The target was the acyl-CoA thioester hydrolase HI_0827 from Bacillales.

Target sequence: MIEKHVAHPTQQSRTFLTDLVFPPDTNHHNTIFGGKVMAYVDKIACISAMRHCRKPVVTASSDSFDFLAPIKTGDAINLEAYVTCAHRTSMEVFVKVERENLLTGEKQLTARAFLTMLAIDEDGKPTNVPQVIPETEVEKQLYVQAQARYIERKNKRK

Starting nanobody (VHH) binder, numbered sequentially rather than by an antibody scheme: EVQLLESGGGLVQPGGSLRLSCAASGFLFLSQWLYWVRQAPGKGPEWVSTIYVLFGITYYADSVKGRFTISRDNSKNTLYLQMNSLRAEDTAVYYCAKAGYRGDEIYIEYRGQGTLVTVSS

The structures and binding effects described here, however plausible, were all computed rather than measured.

The first variant, Q32W, changed a glutamine in the binder's CDR1 that only brushed the target's Val58 and Thr59. The predicted binding verdict was far worse than for the starting design, which remained the baseline. The nanobody could no longer be placed reliably on the target. Most likely there was too little room for a rigid indole beside that target strand.

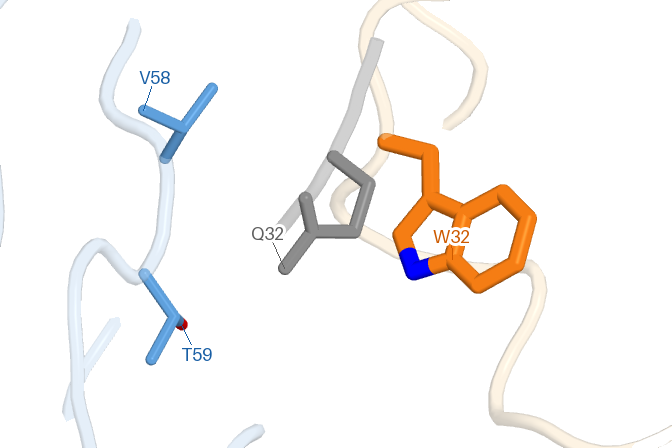
Q32W in close-up, with the old side chain in gray, the new one in orange and the target's Val58 and Thr59 in blue. Only one of the repeated predictions is pictured each time, with dashes for its possible hydrogen bonds; only those that persist from model to model count as bonds in the text.

D104E lengthened an acidic residue in CDR3 that formed a salt bridge with the target's Arg88. The substitution left the modelled stability of the complex about unchanged and was not kept. Glu104 made the same salt bridge, and the binder's Tyr52 picked up a contact with the target's Val57. An arginine on a loop can presumably adjust to either length of acid.

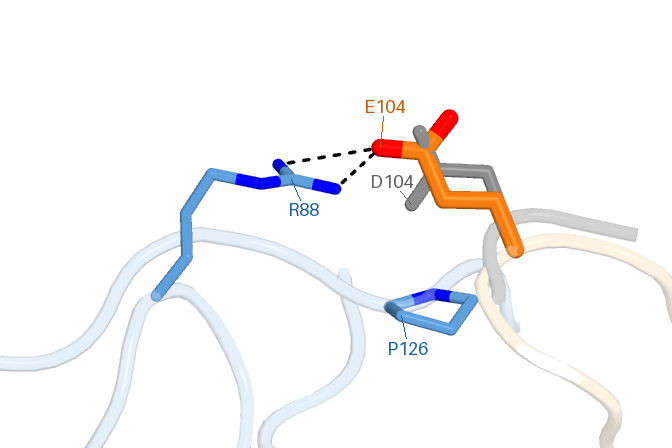
D104E, shown with the target's Arg88 and Pro126.

Y52L replaced a CDR2 tyrosine that lay against the target's Pro56 and hydrogen-bonded to the backbone of Val57 next to it. If I had to sum up the prediction, it would be much worse. No dependable binding mode emerged. Leucine has neither a flat ring to set against proline nor a hydroxyl to offer the backbone, and either loss could have been responsible.

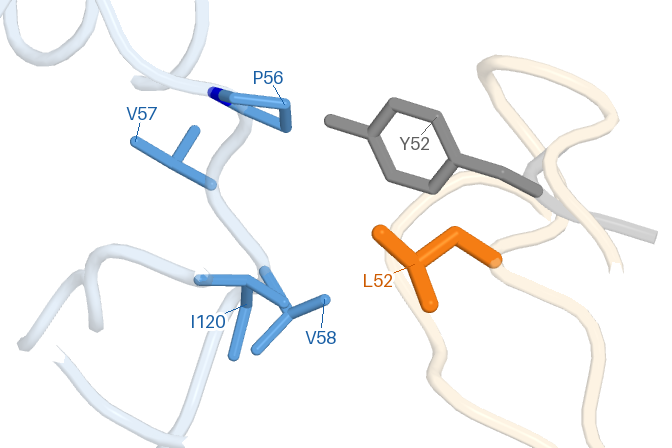
Y52L beside the target's Pro56, Val57, Val58 and Ile120.

L28K put a charge in CDR1, where the leucine had nestled among the target's Met38, Asp42, Thr59 and Leu115. Predicted binding worsened sharply, and the complex had no well-defined arrangement. Although Asp42 might have offered lysine a partner, methionine and leucine make this patch substantially nonpolar, and I suspect that burying an ammonium group there cost too much.

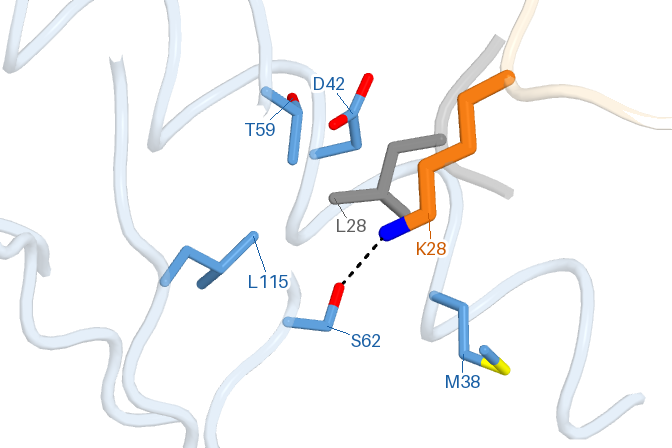
L28K among the target's Met38, Asp42, Thr59, Ser62 and Leu115.

F55Y added a hydroxyl to the CDR2 phenylalanine that rested on Met50, in a target helix. The substitution strongly destabilized the modelled complex. With the binder's position uncertain, there were no contacts to explain so large an effect from one atom. Perhaps the extra polarity or length was unwelcome near the methionine.

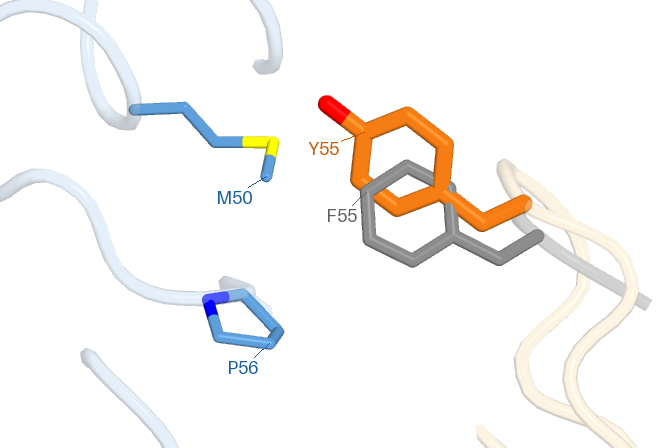
F55Y, with the target's Met50 and Pro56.

F29T changed a CDR1 residue whose contact with the target was a hydrogen bond from its backbone to Asp42. In short, the prediction was far worse, and it gave no trustworthy placement. Threonine has the same backbone groups, so that bond alone did not explain the result. The phenyl ring may have supported the shape of CDR1 from within the nanobody.

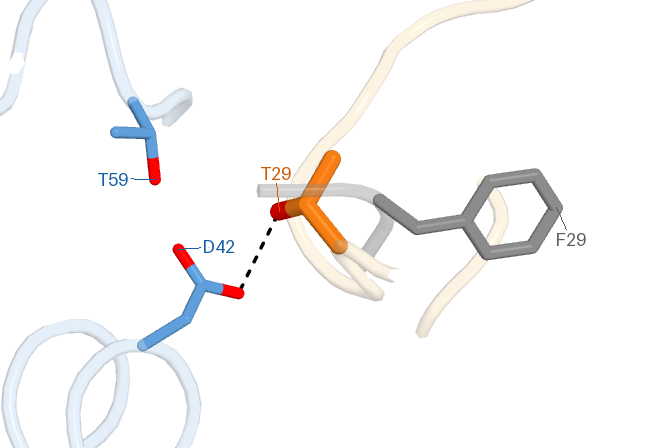
A close view of F29T and the target's Asp42 and Thr59.

L30R altered the next CDR1 residue, which leaned on the target's Asp42 and Lys43 and also bonded to Asp42 through its backbone. The computed verdict on binding was a steep decline, with no convincing docked structure. Arginine could in principle have paired with Asp42, but it would also have brought a long, positive side chain close to Lys43, where a compact nonpolar one apparently fitted better.

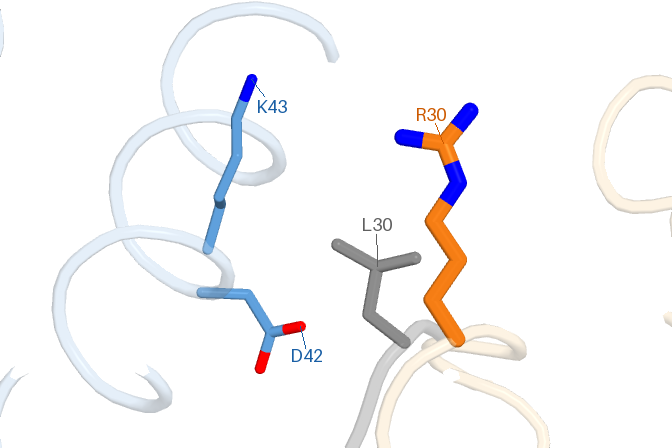
L30R next to the target's Asp42 and Lys43.

G103L introduced a side chain at a CDR3 glycine that only grazed the target's Pro126. This was predicted to destabilize the complex severely, and the binder found no settled orientation. So slight a contact said little about the cause. The loop may have needed a backbone conformation that glycine adopts easily, or there may have been no space for leucine.

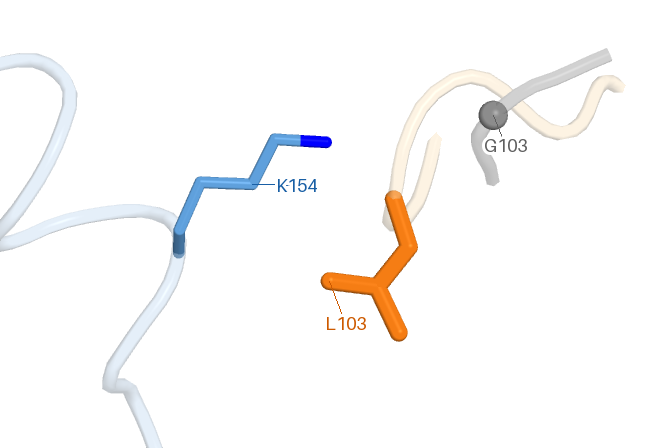
G103L, drawn with the target's Lys154.

L28W returned to the CDR1 leucine that sat among the target's Met38, Asp42, Thr59 and Leu115. In a word, the prediction was worse, though by less than with lysine. Again the interface could not be modelled with any certainty. Taken together, the two substitutions suggested a site that favors a nonpolar group of moderate size, with tryptophan offering suitable chemistry but too much bulk.

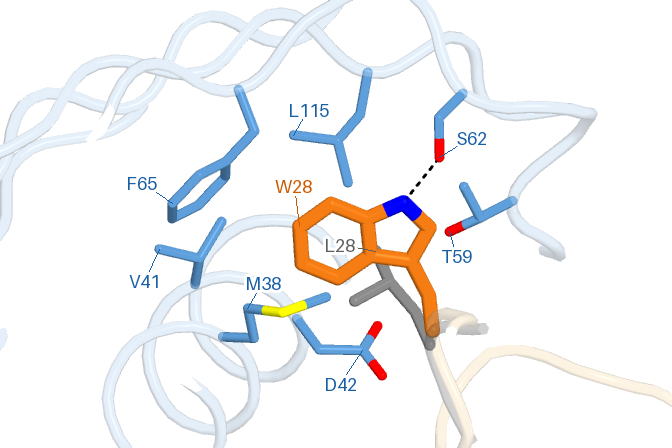
L28W and nearby target residues, including Met38, Asp42, Thr59 and Leu115.

L30F put an aromatic ring in place of the CDR1 leucine lying along the target's Asp42 and Lys43. Expected binding fell a long way, and no reliable complex was obtained. Since phenylalanine is uncharged, repulsion could not be the whole story at this position. A broad, flat ring probably fitted the helix surface less well than leucine's branched tip.

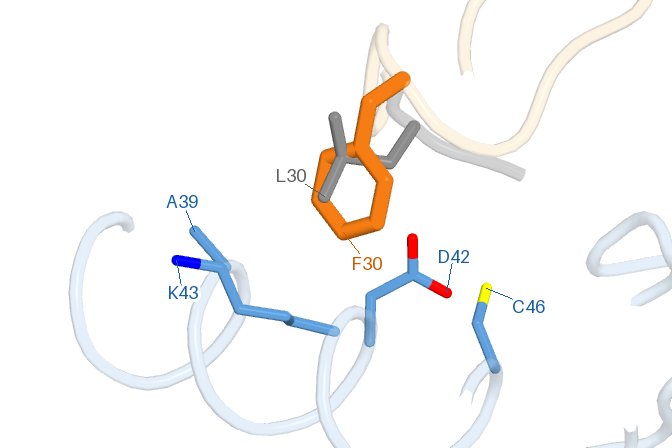
L30F alongside the target's Ala39, Asp42, Lys43 and Cys46.

L30N exchanged that same leucine, with its contacts to the target's Asp42 and Lys43, for a polar residue of similar shape. The outcome was a greatly destabilized complex in the prediction, with the binder's placement unresolved. Charged, aromatic and small polar replacements had now all fared badly, and the starting design was still the baseline. I took this to mean that both leucine's size and its nonpolar surface mattered, perhaps for covering the aliphatic stem of Lys43.

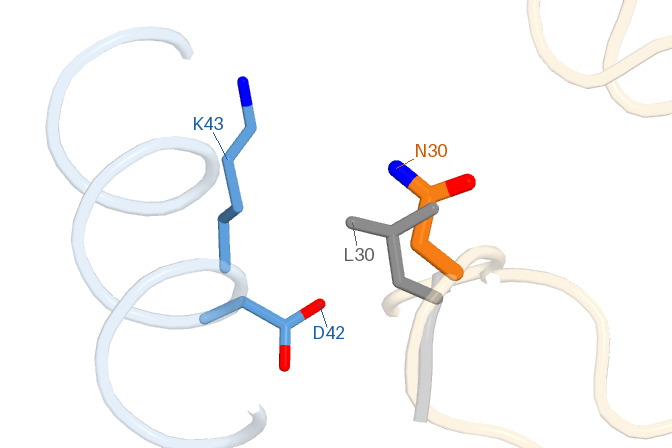
L30N, shown with the target's Asp42 and Lys43.

I106K replaced a CDR3 isoleucine that lay against Lys125 and Pro126 in a target loop. My word for the predicted result would be better, and this variant became the baseline. Lys106 hydrogen-bonded to the backbone of the target's Asp123 and rested against Gly124. Elsewhere, the binder's Tyr101 gained a hydrogen bond to the backbone of that glycine, while the binder's Leu28 lost contact with the target's Thr59. The likely benefit was that a long, flexible donor could reach exposed backbone in the loop, which isoleucine could only lie beside. Despite the acidic residues nearby, no new salt bridge appeared.

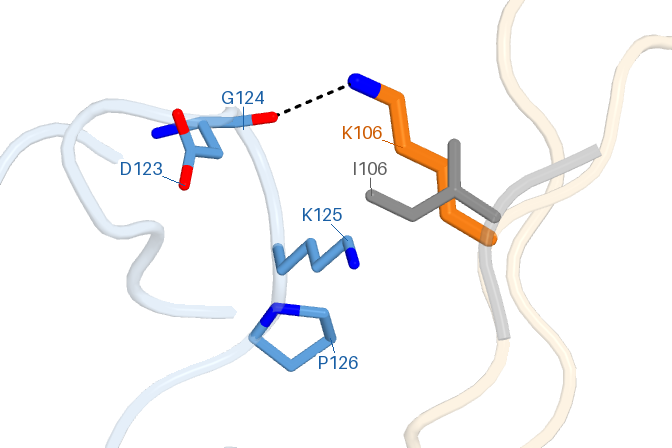
I106K beside the target's Asp123, Gly124, Lys125 and Pro126.

V53T swapped a methyl for a hydroxyl at a CDR2 position with no consistent target contact. Predicted binding improved, and the baseline became I106K+V53T. Thr53 made no steady contact either, but the interface shifted. The binder's Leu28 regained the target's Thr59 and let go of Leu115, its Ser31 gained a hydrogen bond to the backbone of the target's Val57, and its Trp33 reached the target's Asp123. The hydrogen bonds from the binder's Phe29 backbone and Ser31 to the target's Asp42 both disappeared. The effect was presumably indirect, perhaps a small reseating of the loops, and these exchanges did not clearly account for the gain.

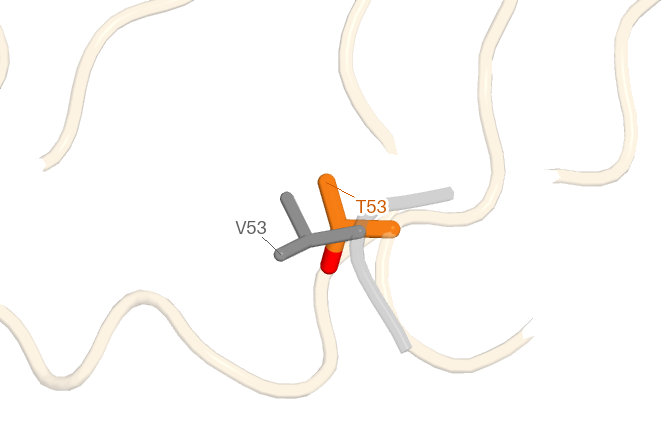
V53T, with no target residue close enough to be drawn.

E105D shortened a CDR3 glutamate that had no lasting contact with the target. The substitution left the predicted complex about as stable as the baseline and was not carried forward. Asp105 likewise found no regular partner, as one might expect if this side chain mostly faced solvent.

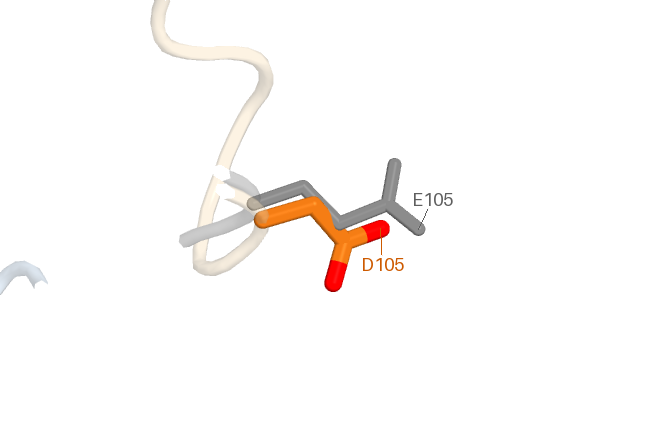
A close view of E105D, with no target residue near enough to appear.

F55L removed the aromatic ring from CDR2 position 55, which in this baseline only skimmed the target's Met50. I would call the prediction neutral, and phenylalanine stayed. Leu55 made no persistent contact, and its binder neighbor Leu54 also lost touch with Met50. The ring therefore seemed dispensable here, which fitted the idea that tyrosine had suffered from its hydroxyl, although the two substitutions were made on different baselines.

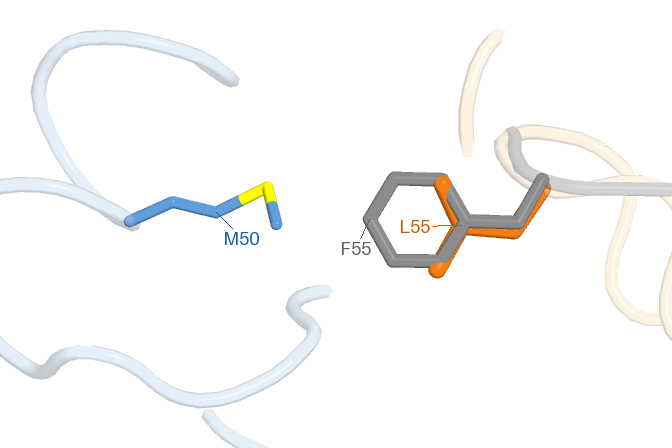
F55L, drawn with the target's Met50.

Q32S shortened the CDR1 glutamine, which by now was hydrogen-bonding to the backbone of the target's Thr59. The verdict on modelled binding was that it worsened, so the baseline stood. Ser32 made only a glancing contact with the target's Val58. The binder's Ser31 gained hydrogen bonds to the backbone and side chain of the target's Thr59 but lost its bond to Val57, and the binder's Leu28 came away from the target's Met38. Serine was probably too short to bond to the strand as glutamine had. Together with Q32W, this suggested a need for polar reach without bulk.

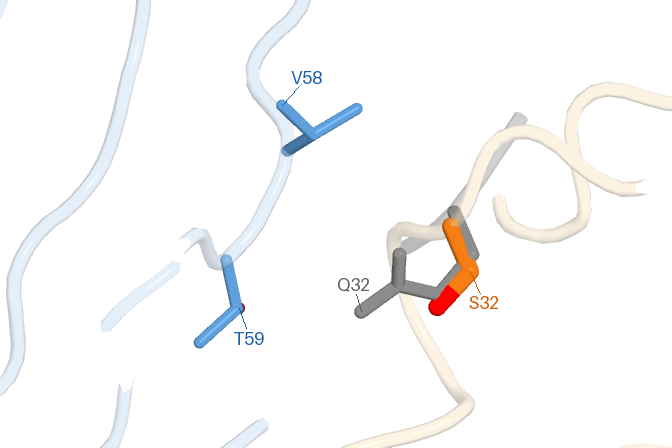
Q32S next to the target's Val58 and Thr59.

Y59P replaced a CDR2 tyrosine that hydrogen-bonded to the backbone of the target's Glu122. The substitution was predicted to destabilize the complex and was not retained. Pro59 had no stable contact with the target. Losing the hydrogen bond was the simplest explanation, though proline could also have distorted the binder's own backbone.

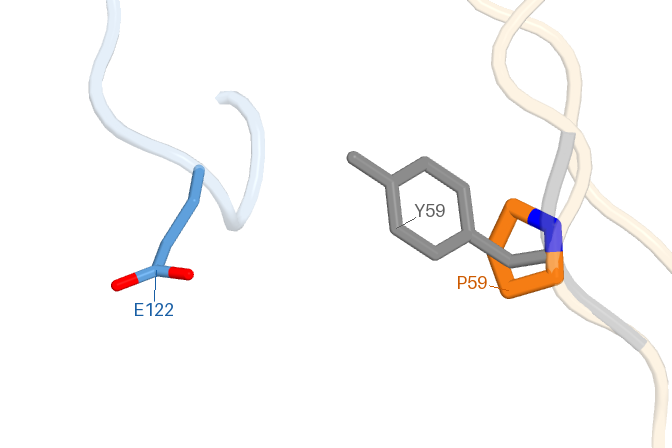
Y59P, shown with the target's Glu122.

The best design overall was I106K+V53T, which ranked far above the start in predicted binding and had a confidently modelled interface.

Its sequence: EVQLLESGGGLVQPGGSLRLSCAASGFLFLSQWLYWVRQAPGKGPEWVSTIYTLFGITYYADSVKGRFTISRDNSKNTLYLQMNSLRAEDTAVYYCAKAGYRGDEKYIEYRGQGTLVTVSS

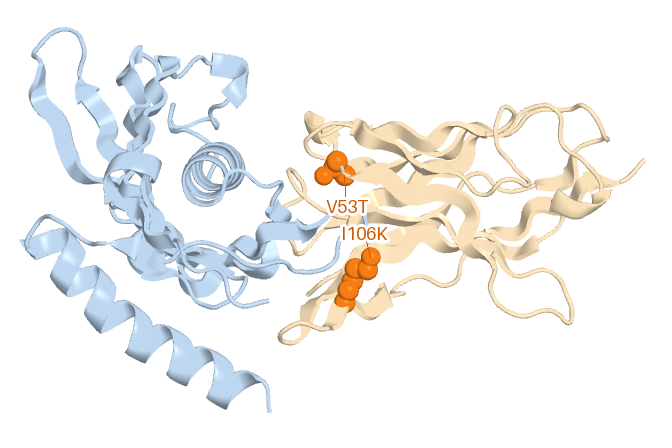
The whole final complex, with the target in pale blue, the binder in pale orange and the side chains that differ from the start as orange spheres.

The predictions favored a binder that combined hydrogen bonds to the target's exposed backbone with closely fitted nonpolar contacts. The binder's Ser31, Gln32 and Tyr52 engaged the target strand from Val57 to Thr59, with glutamine preferred over both serine and tryptophan at 32, and tyrosine over leucine at 52. Leucines at binder positions 28 and 30 suited the helical surface around the target's Met38, Asp42 and Lys43. The target loop from Glu122 to Pro126 was held by the binder's Trp33, Tyr59, Tyr101 and Lys106, the latter three all long enough to hydrogen-bond to its backbone. Either acid at binder position 104 served the target's Arg88, and threonine was favored over valine at 53 without a steady contact of its own.

There was some latitude in the binder for aspartate at 105 and leucine at 55. The predictions argued against positively charged or aromatic residues at 28 and 30, asparagine at 30, tyrosine at 55 and proline at 59. They also favored keeping Phe29 and Gly103, whose modest contacts gave little sign of how much replacing them would cost.